Scientist: The target is the J domain of mouse DnaJ homolog subfamily C member 11: DYYSLLNVRREASSEELKAAYRRLCMLYHPDKHRDPELKSQAERLFNLVHQAYEVLSDPQTRAIYDIYG

The starting nanobody, numbered sequentially along its chain, is: EVQLVESGGGLVQPGGSLRLSCTASGMIASRYMMGWYRQAPGNQRELAATITSRGLPLYADSVKGRFTISRDKNTVYLQMNSLKPEDTAVYYCHLRLMLSIDYVEEYWGQGTQVTVSS

Colleague: All the structures and binding effects here come from computation rather than measurement.

Scientist: What happens with M98R and L99I, in the nanobody's CDR3?

Colleague: Predicted binding is about the same, so the starting design remains our reference. M98 lies against target H50, Y53 and E54. Arginine keeps Y53 and trades the others for a hydrogen bond to target S57, while position 99 makes no lasting contact either way. Nearby, binder R96 gains a bond to the target backbone and D102 loses its salt bridge to target R22. Gains and losses may cancel.

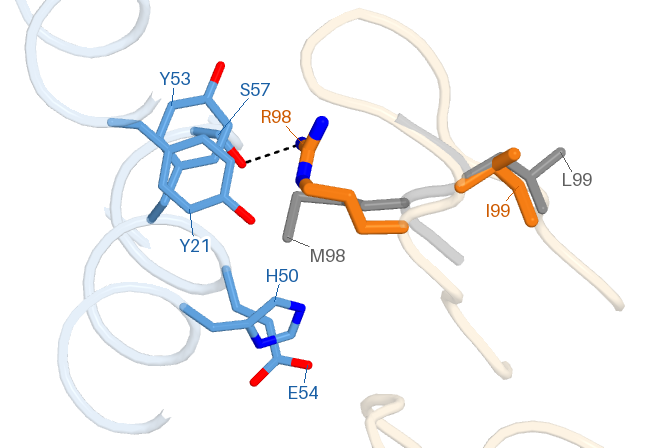
M98R and L99I near target Y21, H50, Y53, E54 and S57, with old side chains gray, new ones orange and target residues blue. Throughout, dashed lines are the polar contacts of just the one model drawn; some don't hold up in repeat predictions, and the text doesn't count them.

Scientist: And L99V with V104I, also in CDR3?

Colleague: This mutant is predicted to bind better and becomes the reference. Neither position touches the target steadily, before or after. Binder R31 picks up target F46, and binder D61 stops packing against target Y68. The contacts don't explain the gain, though an effect on loop shape is possible.

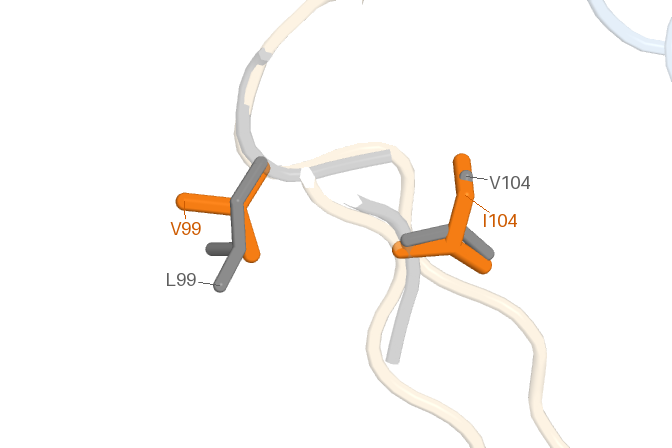
L99V and V104I, with no target residue close enough to draw.

Scientist: What does M33R do in CDR1?

Colleague: It leaves predicted binding essentially unchanged, and we keep methionine. Packing against target E54 gives way to a salt bridge with target D58, but binder R96 loses its hydrogen bond to target S57, and other packing shifts. The new charge pair seems only to offset what it disturbs.

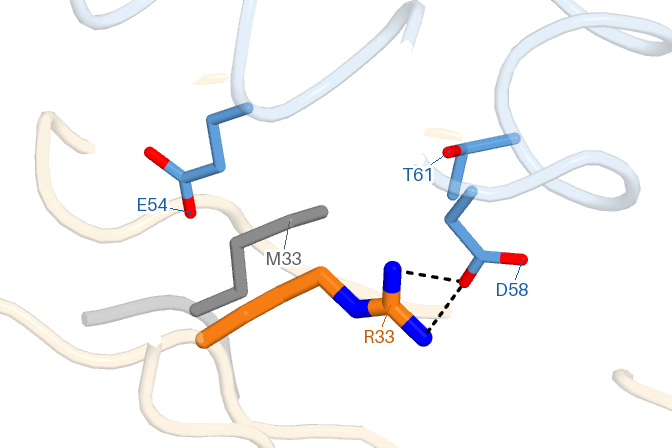
M33R near target E54, D58 and T61.

Scientist: How about T52D in CDR2?

Colleague: By the model, it is far less likely to bind. T52 nestles against target Q51 and hydrogen-bonds to it, whereas the mutant has no reliable placement on the target. Aspartate would put a negative charge near target E54, so repulsion is a plausible cause.

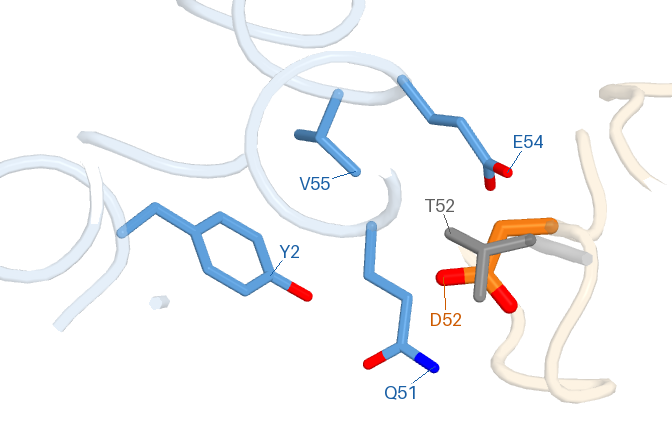
T52D near target Y2, Q51, E54 and V55.

Scientist: Suppose we combine R31Y in CDR1 with M98N in CDR3.

Colleague: Predicted binding is much worse. R31 normally rests on target F46 and H50 and hydrogen-bonds to N47, while M98 covers target H50, Y53 and E54. No convincing complex emerges. Tyrosine lacks arginine's charge and flexibility, and asparagine is short and polar for an aromatic patch, so either could be responsible.

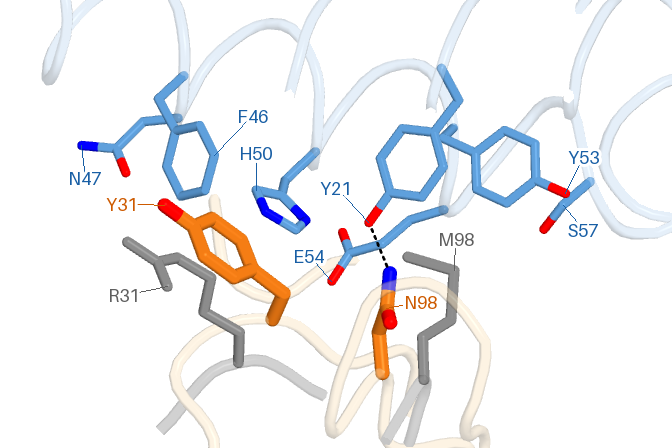
R31Y and M98N near target Y21, F46, N47, H50, Y53, E54 and S57.

Scientist: What about T52H and L56S, both in CDR2?

Colleague: Together they are predicted to diminish binding sharply. The reference has T52 bonded to target Q51 and L56 against target Y2, but the mutant's position is uncertain. Histidine may be too bulky where threonine fits, and serine gives up nonpolar surface. I can't separate those effects.

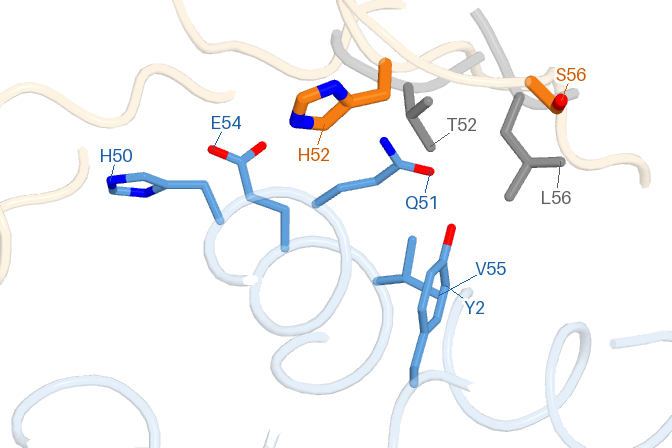
T52H and L56S near target Y2, H50, Q51, E54 and V55.

Scientist: And Y32H in CDR1 with R96Q in CDR3?

Colleague: That pair is much less likely to bind, by the model, which finds no dependable arrangement for it. Y32 only grazes target E54, whereas R96 hydrogen-bonds to target S57. Losing a positive charge beside the target's acidic E54 and D58 could matter, though Y32 might also support its own loop.

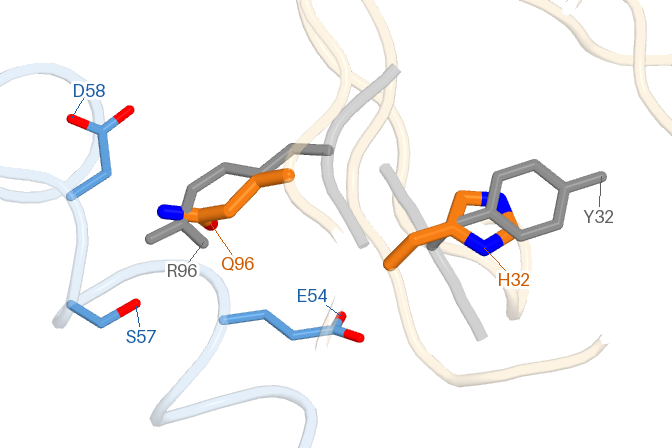
R96Q and Y32H near target E54, S57 and D58.

Scientist: How does L56I in CDR2 fare with I101P in CDR3?

Colleague: The combination is predicted to boost binding, and both replacements enter the reference. Position 56 leaves target Y2 and just brushes Q51. Proline at 101 keeps isoleucine's contacts with target Y21 and R22 but lets go of K18. Since packing doesn't grow, proline may be stiffening the loop in a useful shape, though neither replacement is seen alone.

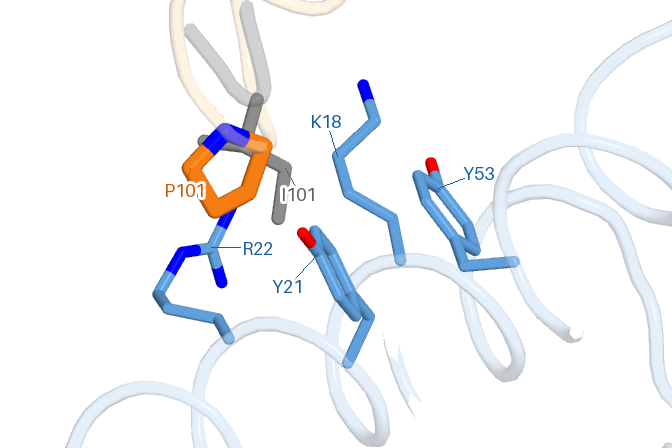
I101P near target K18, Y21, R22 and Y53.

Scientist: What does R31D do by itself in CDR1?

Colleague: It is predicted to bind far worse, with no trustworthy pose. Aspartate is probably too short to lie along target F46 and H50 and reach N47 as arginine does. It also reverses the charge in the neighborhood of target E43 and E54.

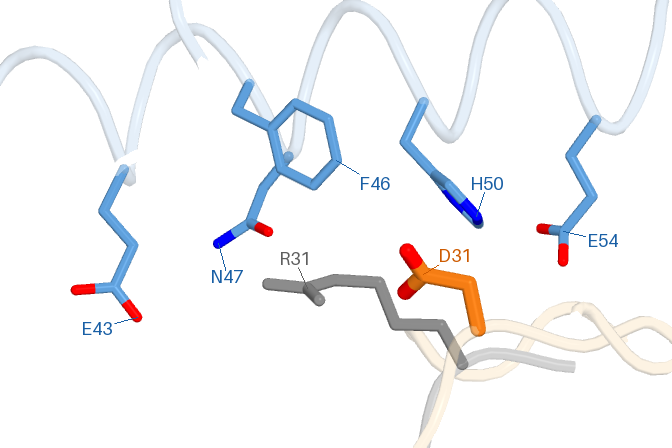
R31D laid onto the earlier design's pose, near target E43, F46, N47, H50 and E54.

Scientist: Take R96N and D102E, both in CDR3.

Colleague: The model makes binding far less likely and cannot settle on a complex. In the reference, R96 bonds to target S57 and leans on D58, and D102 forms a salt bridge with target R22. Asparagine sacrifices reach and charge, while glutamate keeps the charge but extends it farther. I suspect the former, without being able to isolate it.

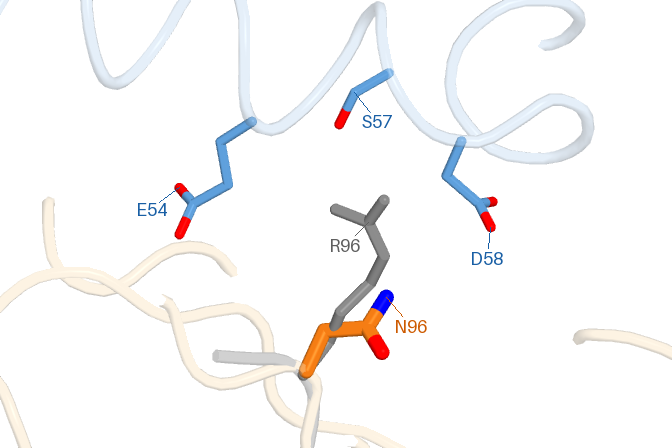
R96N laid onto the earlier design's pose, near target E54, S57 and D58.

Scientist: What about S53A in CDR2 with R96D in CDR3?

Colleague: This mutant is predicted to bind much worse, and its pose is unresolved. S53 hydrogen-bonds to target E54 through both backbone and side chain, and alanine lacks the hydroxyl. Aspartate at 96 would put an acid beside target D58, replacing the arginine that bonds to S57. Both changes plausibly hurt.

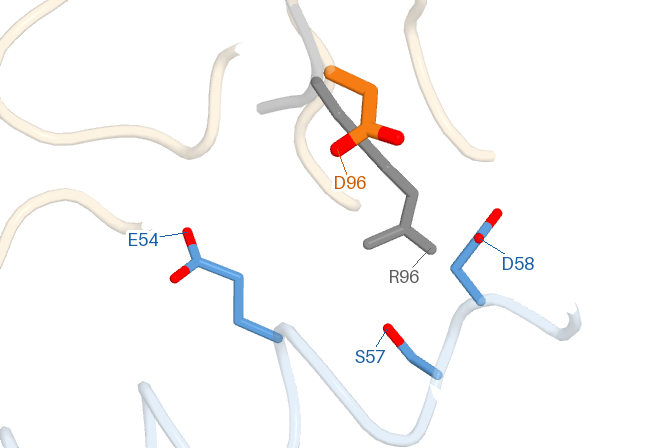
R96D laid onto the earlier design's pose, near target E54, S57 and D58.

Scientist: And M98I alone, in CDR3?

Colleague: It is more likely to bind, by the model, and becomes the reference. Isoleucine keeps methionine's contacts with target Y53 and E54 and exchanges H50 for Y21. A branched, less flexible hydrophobic side chain seems to suit the surface formed by those tyrosines.

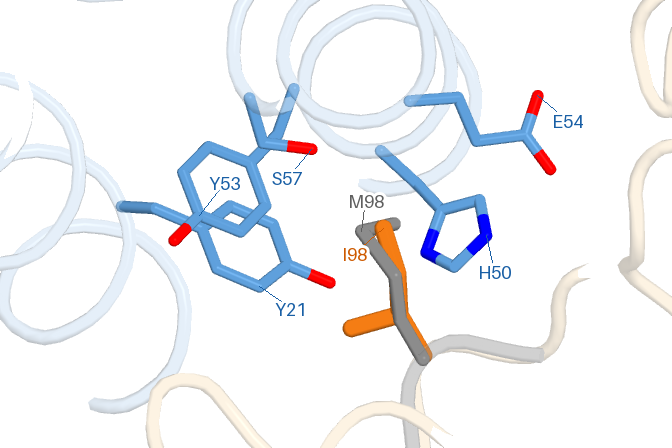
M98I near target Y21, H50, Y53, E54 and S57.

Scientist: What if that position then goes to arginine, I98R?

Colleague: That is predicted to diminish binding, so isoleucine stays. Arginine still touches target Y21 and Y53 but loses E54. It hydrogen-bonds to target S57, while binder R96 gives up that same partner and forms a salt bridge with target D58. Reshuffling polar bonds apparently doesn't make up for isoleucine's fit.

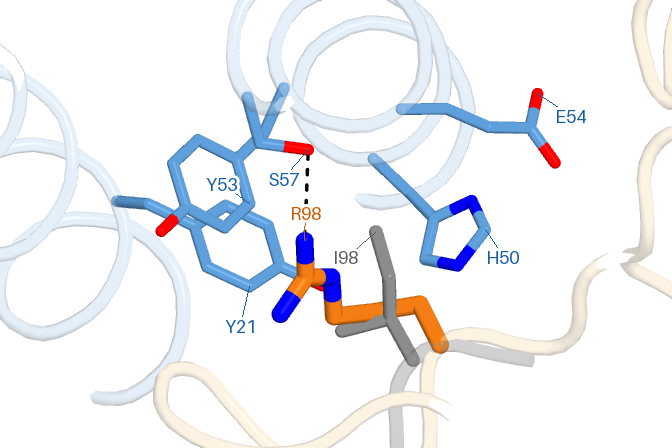
I98R near target Y21, H50, Y53, E54 and S57.

Scientist: How about S53N in CDR2 with D102G in CDR3?

Colleague: Predicted binding falls steeply, and no credible docking remains. Glycine removes the charge that pairs with target K18 and R22, and may loosen the loop. Asparagine can hydrogen-bond, but perhaps not with serine's geometry toward target E54. The blame could lie with either.

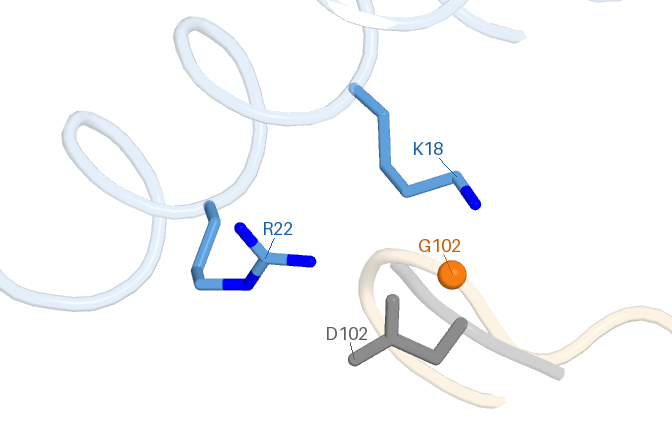
D102G laid onto the earlier design's pose, near target K18 and R22.

Scientist: And R31S in CDR1 with I56W in CDR2?

Colleague: The pair is predicted to bind far worse. Serine bonds to target E54 but abandons arginine's partners F46, N47 and H50. Tryptophan only skims target Y2, Q51 and G69, little more than isoleucine does. Binder Y32 and M33 gain contacts, while framework L47 loses target Q60. That suggests the nanobody shifts into a poorer fit.

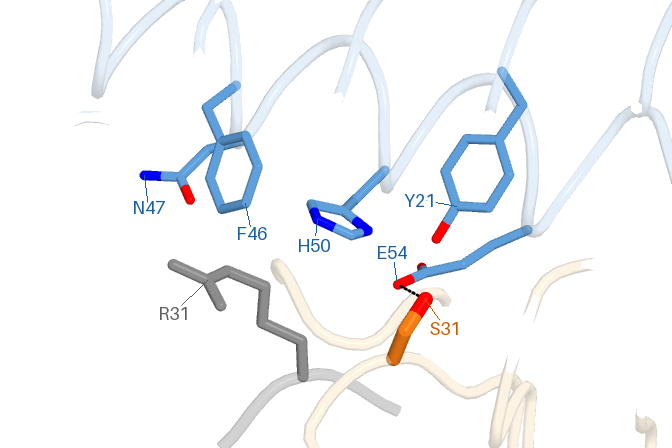
R31S near target Y21, F46, N47, H50 and E54.

Scientist: What comes of R31P in CDR1 with L58F in CDR2?

Colleague: Binding becomes much less likely, by the model. Phenylalanine keeps leucine's contacts with target V55, T61 and I64 and adds Y65. Proline touches target H50 and E54 but loses F46 and N47. Binder T52 also parts from target Q51, and binder L47 loses its backbone bond to target Q60. The extra packing doesn't rescue this pair, though L58F alone remains an open question.

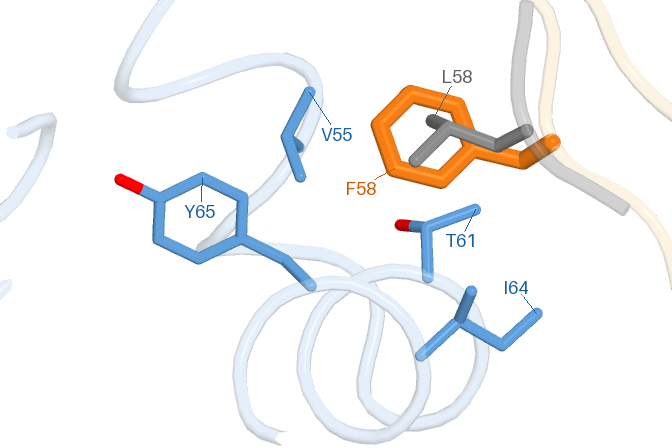
L58F near target V55, T61, I64 and Y65.

Scientist: What does D102R do in CDR3?

Colleague: It is predicted to diminish binding severely, leaving no well-defined complex. Aspartate's salt bridges with target K18 and R22 would give way to positive charge facing positive charge. As a lone replacement, it is good evidence that this basic patch disfavors a basic partner.

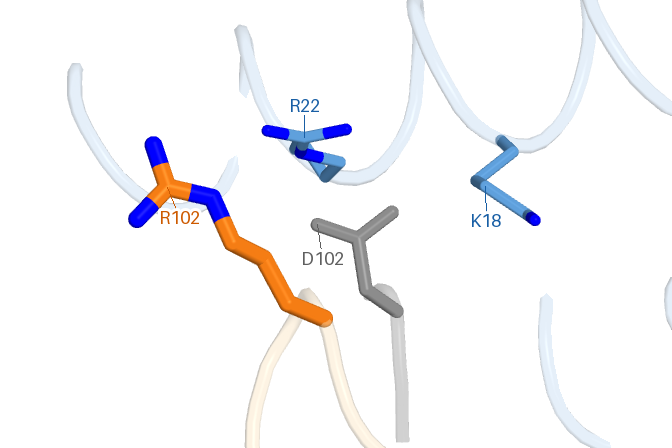
D102R near target K18 and R22.

Scientist: And R31H in CDR1 with D102N in CDR3?

Colleague: This mutant is predicted to bind much worse. Histidine keeps target H50 but loses F46 and N47. Asparagine, similar in size to aspartate but neutral, makes only glancing contact with target K18 and R22. Binder T52 also loses target Q51, and binder R54 loses target N47. Similar size or polarity seems insufficient here, though the effects are entangled.

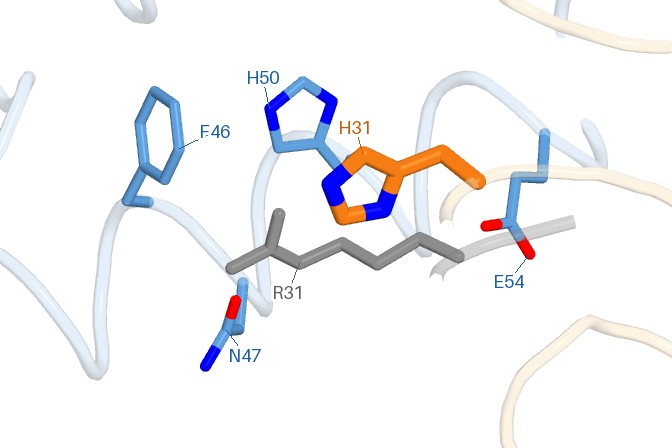
R31H near target F46, N47, H50 and E54.

Scientist: Which design comes out best overall?

Colleague: The one carrying L56I, M98I, L99V, I101P and V104I. It has a confidently modelled interface and is predicted to bind far better than the start: EVQLVESGGGLVQPGGSLRLSCTASGMIASRYMMGWYRQAPGNQRELAATITSRGIPLYADSVKGRFTISRDKNTVYLQMNSLKPEDTAVYYCHLRLIVSPDYIEEYWGQGTQVTVSS

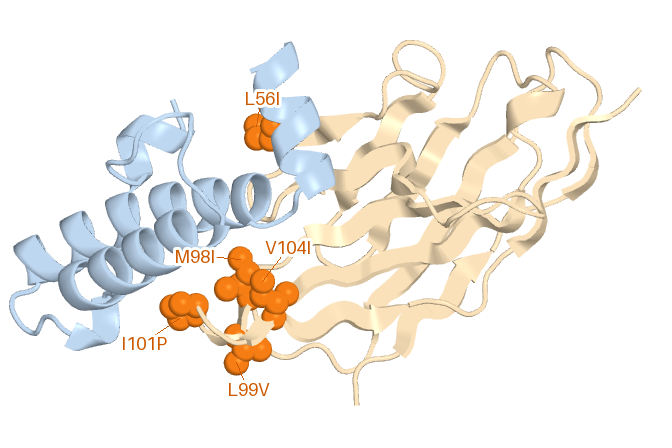
The final complex, with the target pale blue, the binder pale orange and side chains that differ from the start as orange spheres.

Scientist: So what does this target want from a binder?

Colleague: The predictions favor arginine at binder 31, lying along target F46 and H50 and bonding to N47, and aspartate at 102, facing target K18 and R22. They favor small hydroxyl side chains at 52 and 53 for target Q51 and E54, and arginine at 96 for target S57 and the E54 backbone. The evidence for 53 and 96 comes only from paired replacements.

For packing, they prefer isoleucine at 98 against target Y21 and Y53. The best design also has proline at 101 beside target Y21 and R22 and leucine at 58 on target V55, T61 and I64, with framework contacts reaching target Q60 and Y68. Modest hydrophobic changes at 56, 99 and 104, which hardly touch the target, accompany predicted gains.

The predictions argue against acids at 31 or 52, a positive charge at 102, and giving up the arginines at 31 and 96. Adding arginine at 33 or 98 creates new polar bonds but disturbs existing contacts, with no predicted benefit.